# Designing a minibinder against a Cryobacterium antibiotic biosynthesis monooxygenase

Target, antibiotic biosynthesis monooxygenase from Cryobacterium: MLEYTTFFWSVKVCQIDYAQPISRDLNLFGALVPITAFLDIHVKPESLAEAPDVIHDTLLATRAFDGCLGVDVLVDTEDPTHFVLVEKWISLDHDTAYRTYRAGPGKSSLGTILSGTPVLTKFEIATDI

Starting minibinder: QRGRPLTPTEQLMLENPEKGFRRKIEERIEWKAEHARSLLRRGFSPEELKKLFYNAIKNSDIYTPEEREAFLENLDRWLDEVIASQ

Predicted structure:
Amino acid sequence: MLEYTTFFWSVKVCQIDYAQPISRDLNLFGALVPITAFLDIHVKPESLAEAPDVIHDTLLATRAFDGCLGVDVLVDTEDPTHFVLVEKWISLDHDTAYRTYRAGPGKSSLGTILSGTPVLTKFEIATDI
Amino acid sequence: QRGRPLTPTEQLMLENPEKGFRRKIEERIEWKAEHARSLLRRGFSPEELKKLFYNAIKNSDIYTPEEREAFLENLDRWLDEVIASQ
Repeated sequence: MLEYTTFFWSVKVCQIDYAQPISRDLNLFGALVPITAFLDIHVKPESLAEAPDVIHDTLLATRAFDGCLGVDVLVDTEDPTHFVLVEKWISLDHDTAYRTYRAGPGKSSLGTILSGTPVLTKFEIATDI
Repeated sequence: QRGRPLTPTEQLMLENPEKGFRRKIEERIEWKAEHARSLLRRGFSPEELKKLFYNAIKNSDIYTPEEREAFLENLDRWLDEVIASQ
């Protein structure tokens, strides 16, 4: 009972379709479309030794940010300066809030080791395939 | 800015700053060593690696002076171990 009560505001246990709050919960859950973001970066050759520290430190805040489901760090098998950060977000709103944080108070040192402008692309899961 | 849970190492730094600092340096050396092994596999020479890591650590703005000193003091030892393991 206590566990059930503790999670009630986030649990859809009472999903009976005769109450507006239940209907609203279903709509909110169904309206949350996960976002996969790819941050494509190139590290300056002279800064390559710093990449582990800078990326690890940057990702501490990213992985803890509200709505982050996880981040994978990929390294190009043909170019050791080329990394892709694969970020999973609960929704576009969560991703947008994170980007806003990084553009302002959460500015990180990642930009200082990059040879060019990062390329960010965003995708939804194709649930109809 | 801080809004996230502390890592175990960060928590240790609050409880015992000297031990936490040592733990942080050890962890970062492990990351750097794994990265150096990867660079060797991709064709960097031992001489290129030594120059790369020394110059980056010495000139980096991401380290405190104390951290920089600790990394440089340990550089030859851990990097030679990486190179010897080929």

All structures and binding outcomes described here are computed predictions, not measurements.

Step 1. The binder's loop residue Ser60 is changed to Ala, and predicted affinity decreases. The serine lies against the target's Glu50 and hydrogen-bonds to it, whereas alanine only grazes it. Losing the hydroxyl, a natural partner for a carboxylate, is the likely cost. The starting design remains the current lead.

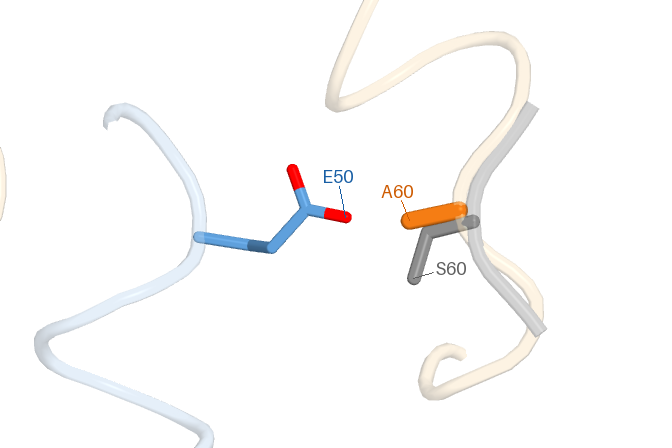
Ser60 to Ala beside the target's Glu50, with the old side chain in gray, the new one in orange and the target's residue in blue. Only one of the repeated predictions is pictured each time, with dashes for its possible hydrogen bonds; some don't hold up in repeat predictions, and the text doesn't count them.

Step 2. Two binder substitutions, Arg28 to Met in helix 2 and Tyr63 to Phe in a loop, together rank far worse. In the current lead, Arg28 forms a salt bridge with the target's Asp57 and Tyr63 hydrogen-bonds to the target's Asp53. Neither replacement can make such bonds, and the variant cannot be placed reliably on the target. Either change could be responsible, and both are dropped.

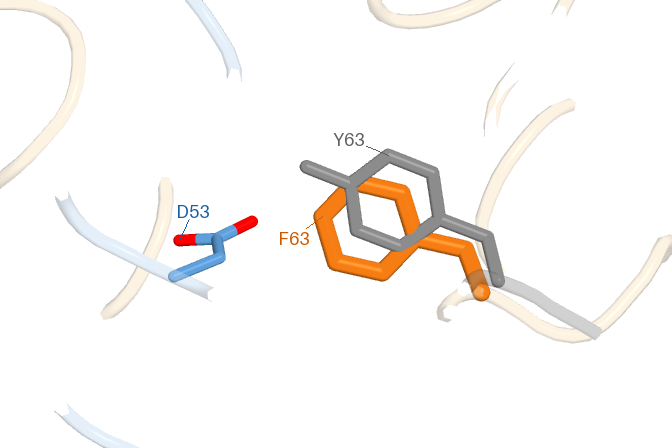
Tyr63 to Phe near the target's Asp53, with the variant laid onto the earlier design's pose.

Step 3. Thr7 to Ile, in the binder's opening loop, gives a poorer predicted binder. Threonine rests against the target's Leu60, while isoleucine hardly reaches it. A more hydrophobic side chain might seem suited to a leucine, but here it appears to fit less well. Thr7 stays.

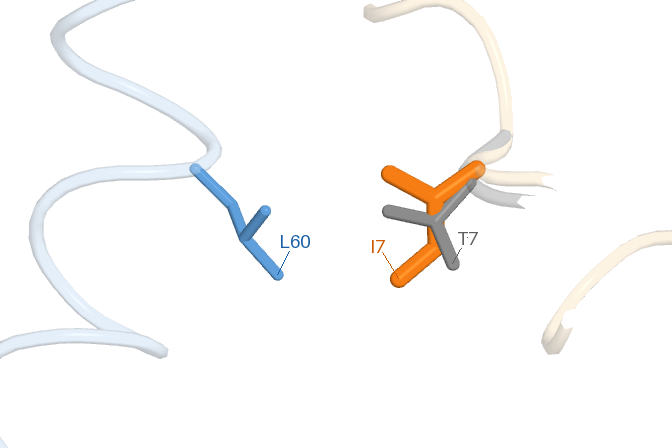
Thr7 to Ile beside the target's Leu60.

Step 4. With Phe71 to Met in the binder's helix 4, the design underperforms in silico. The phenylalanine only brushes the target's Asp53, and methionine makes no lasting contact. Elsewhere, the binder's Arg28 gains contact with Asp53 and its Lys32 hydrogen-bonds to the backbone of the target's Ala49. These changes do not explain the decline; the retained ring may support the binder's own fold.

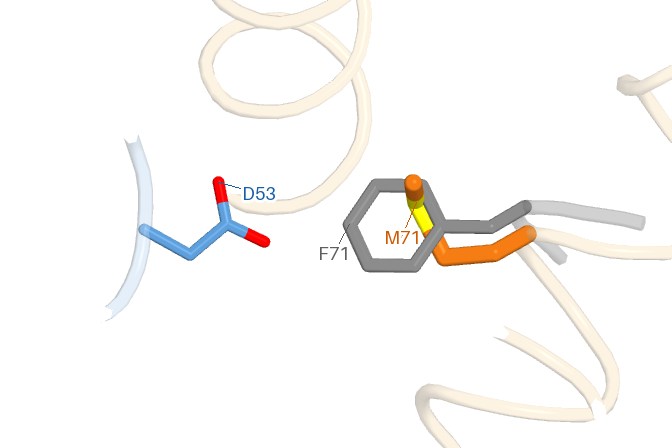
Phe71 to Met near the target's Asp53.

Step 5. The binder's Phe53 to Met, in helix 3, has a negative predicted effect. Both side chains contact the target's Ala49, and the variant adds contacts from the binder's Leu52 and Ala56 to the target's Leu48 and Ala49, respectively. More contacts therefore need not mean a better design. The rigid ring may fill this space better than a flexible chain, and it is kept.

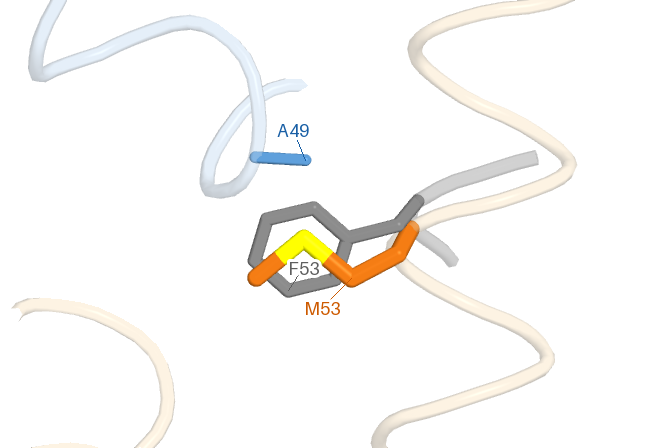
The binder's Phe53 to Met beside the target's Ala49.

Step 6. Arg4 to Glu, in the binder's opening loop, sharply decreases predicted affinity. Arginine lies along the target's Leu60, but glutamate finds no stable partner, and the binder's Ser60 also loses its packing against the target's Glu50. A shorter, negative side chain is plausibly a poor match for a surface already rich in acids. The substitution is discarded.

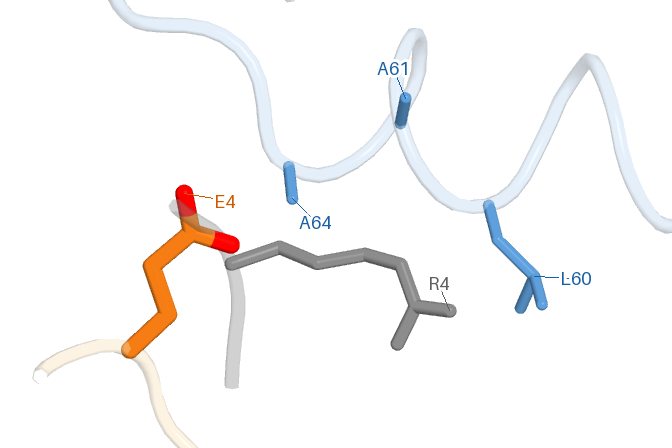
Arg4 to Glu with the target's Leu60, Ala61 and Ala64.

Step 7. Lys32 to Met in the binder's helix 2 ranks far worse. The lysine forms a salt bridge with the target's Asp53, and the variant has no dependable binding geometry. Methionine has a similar length but no charge, which suggests that the charge is what matters. Lys32 is retained.

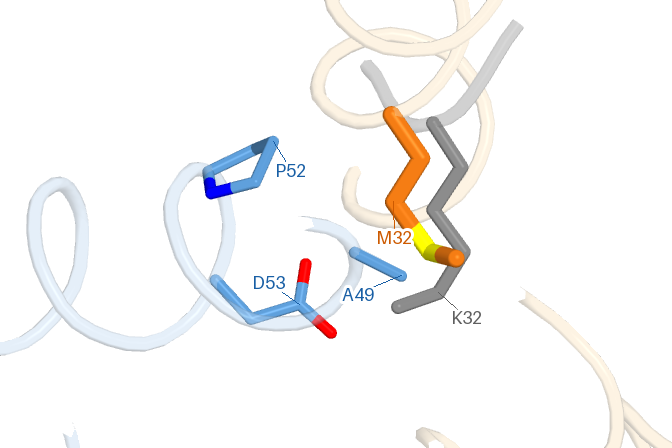
Lys32 to Met near the target's Ala49, Pro52 and Asp53, with the variant laid onto the earlier design's pose.

Step 8. The binder's Arg28 becomes Lys, and the design is a much poorer predicted binder. Lysine keeps the salt bridge from helix 2 to the target's Asp57 and adds another to Asp53, while the binder's His35 gains contact with the target's Ala49. Nothing in these contacts accounts for the drop. Arginine's broad guanidinium group may offer a geometry that charge alone cannot replace, and Arg28 stays.

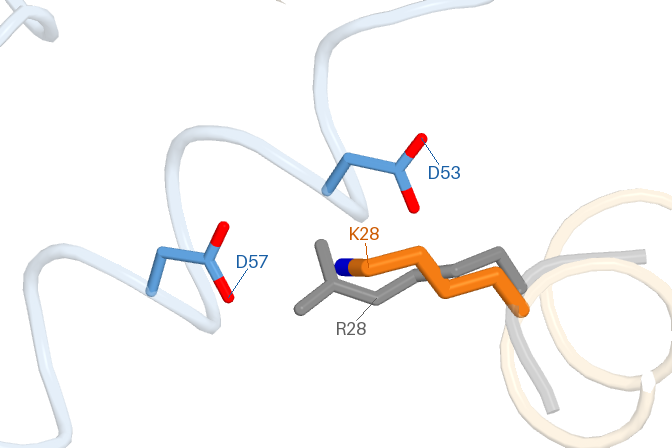
Arg28 to Lys with the target's Asp53 and Asp57.

Step 9. Arg4 to Lys and Asp61 to Gln, both in binder loops, have a strongly negative predicted effect. Beforehand, Arg4 contacts the target's Leu60 and Asp61 just skims the target's Glu50; afterwards, the binder's placement is uncertain. Keeping a positive charge and removing a negative one looks harmless against an acidic surface, so shape or loop conformation may be involved. Neither substitution can be singled out, and neither is kept.

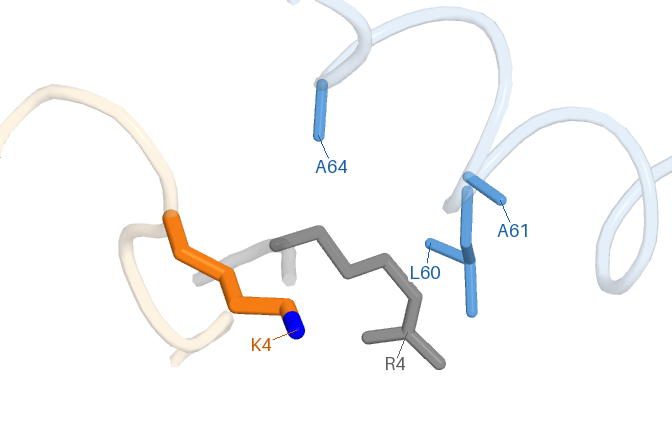
Arg4 to Lys with the target's Leu60, Ala61 and Ala64.

Step 10. Combining the binder's Arg42 to Leu in helix 2 with its loop substitution Ser60 to Asn greatly lowers predicted affinity. Leucine keeps arginine's contact with the target's Pro80 but trades Val75 for Glu78, and the binder's Leu39 also reaches Pro80. Asparagine preserves the hydrogen bond to the target's Glu50. Losing arginine's reach and charge may matter, though the pair does not isolate it. The current lead is unchanged.

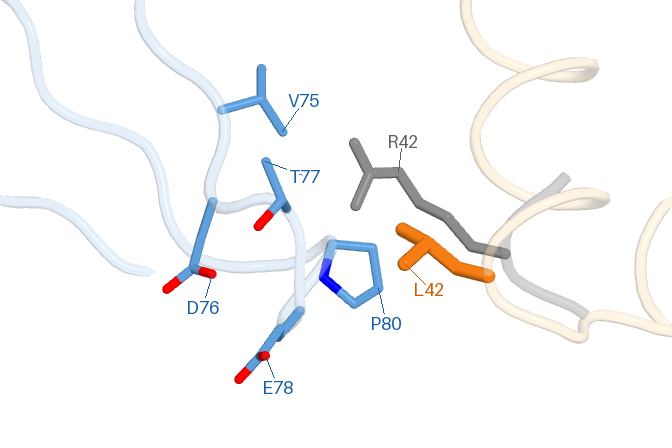
Arg42 to Leu with the target's Val75, Asp76, Thr77, Glu78 and Pro80.

Step 11. Trp31 to Arg, in the binder's helix 2, increases predicted affinity. Tryptophan simply leans on the target's Asp53 and His56. Arginine forms a salt bridge with Asp53, hydrogen-bonds to His56, and lies against both His56 and Pro52. The binder's Arg28 and Leu52 also gain contacts with the target's Asp53 and Leu48, respectively. Arginine probably suits this polar patch because it combines a long stem for packing with a complementary charge. This variant becomes the current lead.

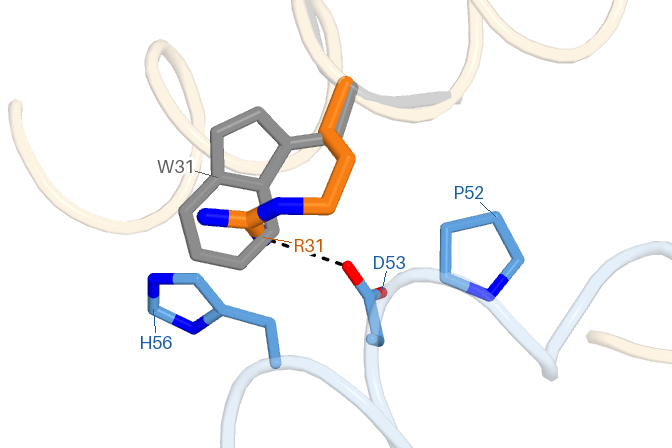
Trp31 to Arg with the target's Pro52, Asp53 and His56.

Step 12. With Asn55 to Gln in the binder's helix 3 and Ile62 to Lys in the following loop, the design outperforms the current lead in silico. Position 55 has no persistent target contact in either form. Lysine keeps isoleucine's contact with the target's Val54, gives up Glu50 and hydrogen-bonds to Thr112, while the binder's Tyr63 loses its hold on the target's Asp53. Lys62 makes the visible new interaction, but Gln55 could help by stabilizing the helix, so credit remains shared. Both are carried forward.

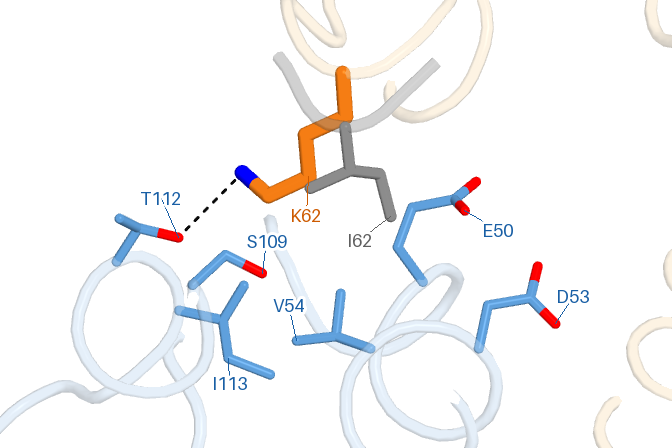
Ile62 to Lys with the target's Glu50, Asp53, Val54, Ser109, Thr112 and Ile113.

Step 13. Changing the binder's Arg31 to Trp ranks far worse than the current lead. The salt bridge to the target's Asp53, the hydrogen bond to His56 and the contact with Pro52 all disappear, leaving only packing against His56. The binder's Tyr63 regains its hydrogen bond to Asp53, evidently without compensating. This reversal supports the reading of step 11, and Arg31 stays.

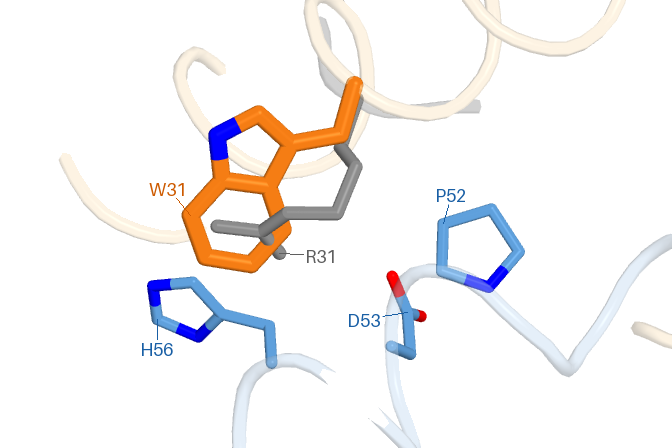
Arg31 to Trp with the target's Pro52, Asp53 and His56.

Step 14. Phe44 to Leu in a binder loop, together with Ala70 to Leu in helix 4, causes a large decrease in predicted affinity. Phe44 spans the target's Leu48 and Pro80, and the smaller leucine holds neither. Position 70 makes no regular target contact before or after, and the binder's Tyr63 again bonds to the target's Asp53. The lost hydrophobic packing is a plausible cause, although extra bulk at position 70 could disturb the fold. Both are set aside.

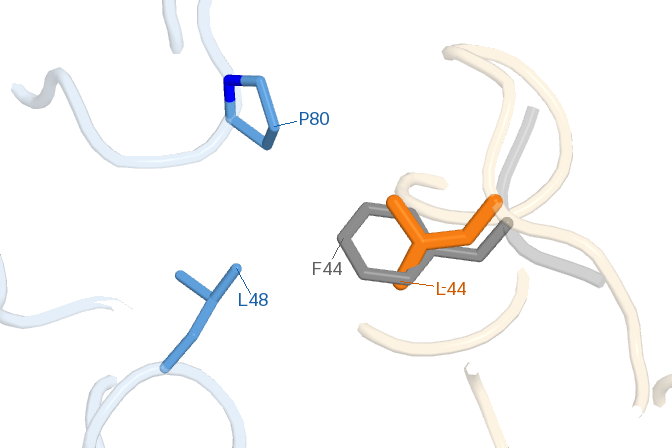
Phe44 to Leu with the target's Leu48 and Pro80.

Step 15. The binder's Leu52 to Met, in helix 3, gives a better predicted binder. Leucine touches the target's Leu48 and Ala49, whereas methionine touches only Ala49. The contacts offer no clear reason for the gain, though an unbranched chain may settle more easily here. Met52 joins the current lead.

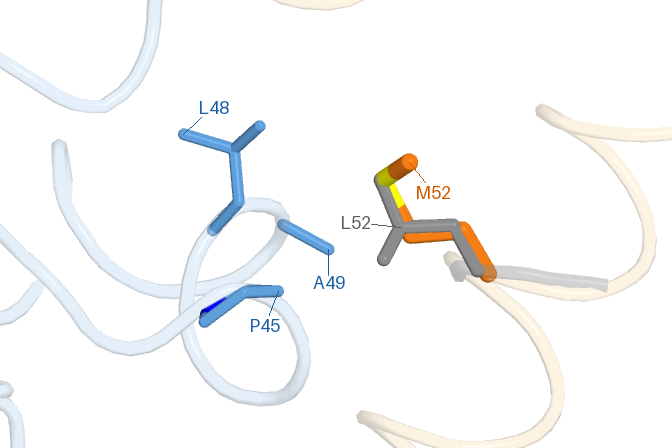
The binder's Leu52 to Met with the target's Pro45, Leu48 and Ala49.

Step 16. For Arg31 to Glu in the binder's helix 2, the predicted effect is strongly negative. Arginine engages the target's Pro52, Asp53 and His56, while the variant yields no trustworthy complex. Glutamate would put a negative charge beside Asp53, probably turning attraction into repulsion. Arginine, preferred over both a neutral and an acidic side chain, is kept.

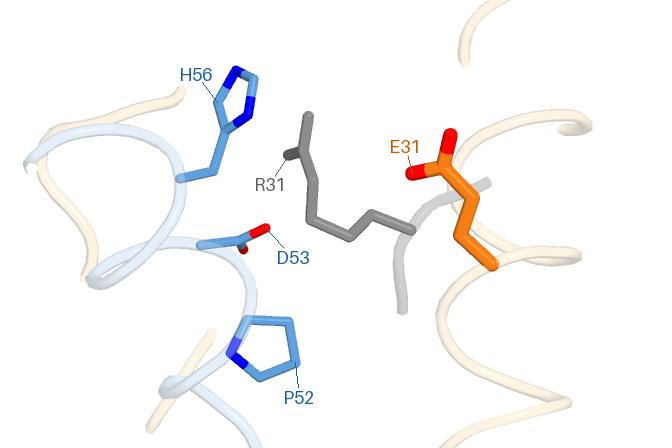
Arg31 to Glu with the target's Pro52, Asp53 and His56.

Step 17. The binder's Phe53 becomes Trp, and the design underperforms badly in silico. Phenylalanine sits against the target's Ala49, but with the larger ring the binding position cannot be determined with confidence. Together with the methionine result, this suggests a space in helix 3 that favors phenylalanine's particular size and shape. Phe53 remains.

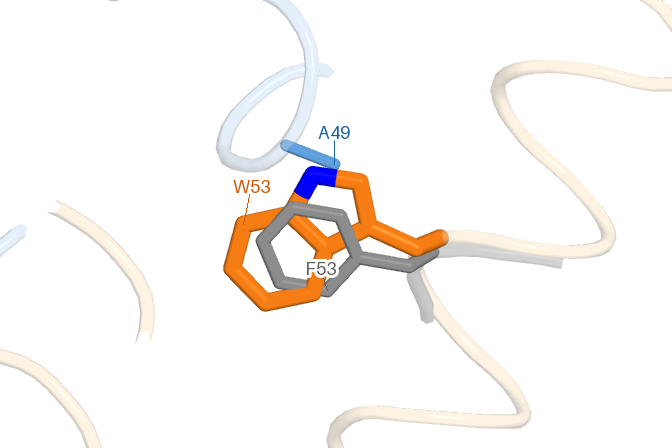
The binder's Phe53 to Trp beside the target's Ala49.

Step 18. His35 to Lys, in the binder's helix 2, ranks far worse. Histidine hydrogen-bonds to the backbone of the target's Leu48 and nestles among Leu48, Ala49 and Pro52. With lysine, no convincing arrangement of the complex emerges. This largely nonpolar niche probably needs a compact ring with a well-placed donor rather than a flexible cation, and His35 is retained.

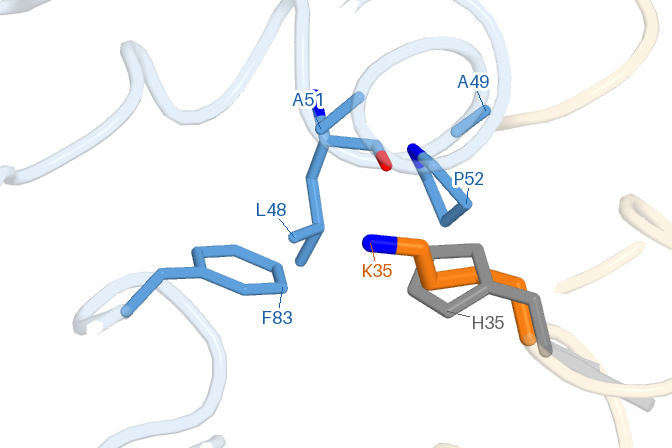
His35 to Lys near the target's Leu48, Ala49, Ala51, Pro52 and Phe83, with the variant laid onto the earlier design's pose.

Step 19. Pro5 to Leu, in the binder's opening loop, leaves predicted affinity essentially unchanged. Proline's faint contact with the target's Ala64 is lost, and the binder's Arg4 meets Ala64 instead. The position appears peripheral, and the substitution is not adopted.

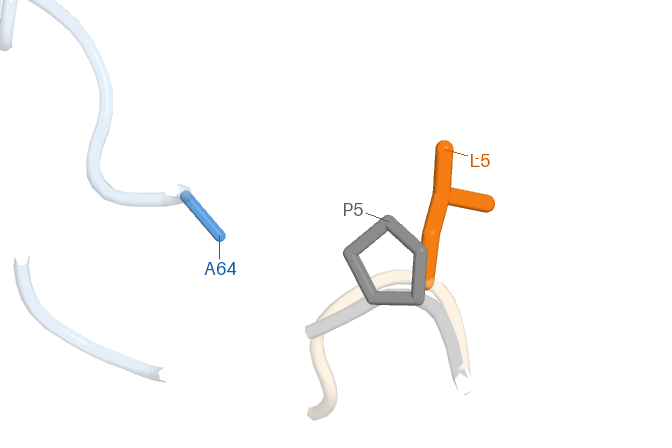
Pro5 to Leu near the target's Ala64.

The best design overall is the one from step 15. It carries Trp31 to Arg, Leu52 to Met, Asn55 to Gln and Ile62 to Lys, ranks far better than the start, and has a confidently predicted interface.

Final minibinder: QRGRPLTPTEQLMLENPEKGFRRKIEERIERKAEHARSLLRRGFSPEELKKMFYQAIKNSDKYTPEEREAFLENLDRWLDEVIASQ

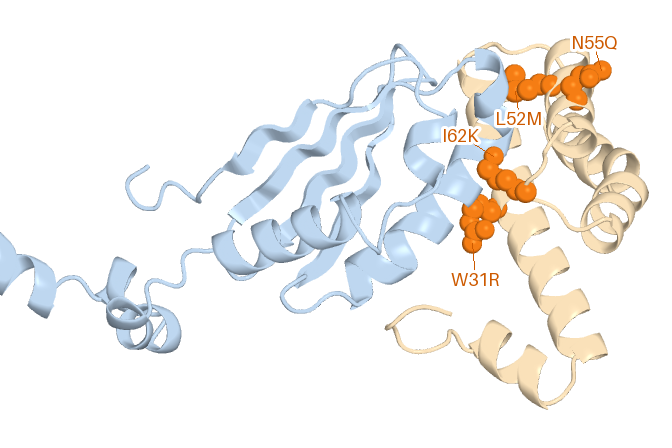
The whole final complex, with the target in pale blue, the binder in pale orange and side chains that differ from the start as orange spheres.

The predictions favor a binder that meets the target's acidic helical face with well-placed positive side chains from helix 2. In the final model, the binder's Arg28 forms salt bridges with the target's Asp53 and Asp57, Arg31 with Asp53, and Lys32 with Glu50 and Asp53. Arg31 also hydrogen-bonds to the target's His56.

Beside this charged patch, the predictions favor close, mostly nonpolar packing. The binder's His35 fits among the target's Leu48, Ala49 and Pro52 while bonding to the backbone, and its Leu39 contacts Leu48. The binder's Met52 and Phe53 cover the target's Ala49, and its Arg42 and Phe44 meet the target's Pro80. Around the edges, the binder's Arg4 and Thr7 rest on the target's Leu60, its Lys62 lies against the target's Val54, and its Ala56 and Tyr63 contact the target's Glu50, the tyrosine through a hydrogen bond.

The predictions disfavor acids at binder positions 4 and 31, loss of charge at 31 or 32, and removal of the hydroxyl at 60. They also argue against replacing the rings of His35, Phe53 and Phe71, or making Thr7 bulkier. Positive charge alone is not enough, since lysine fares poorly at both 28 and 35: the favored side chains match the local shape of the target as well as its charge.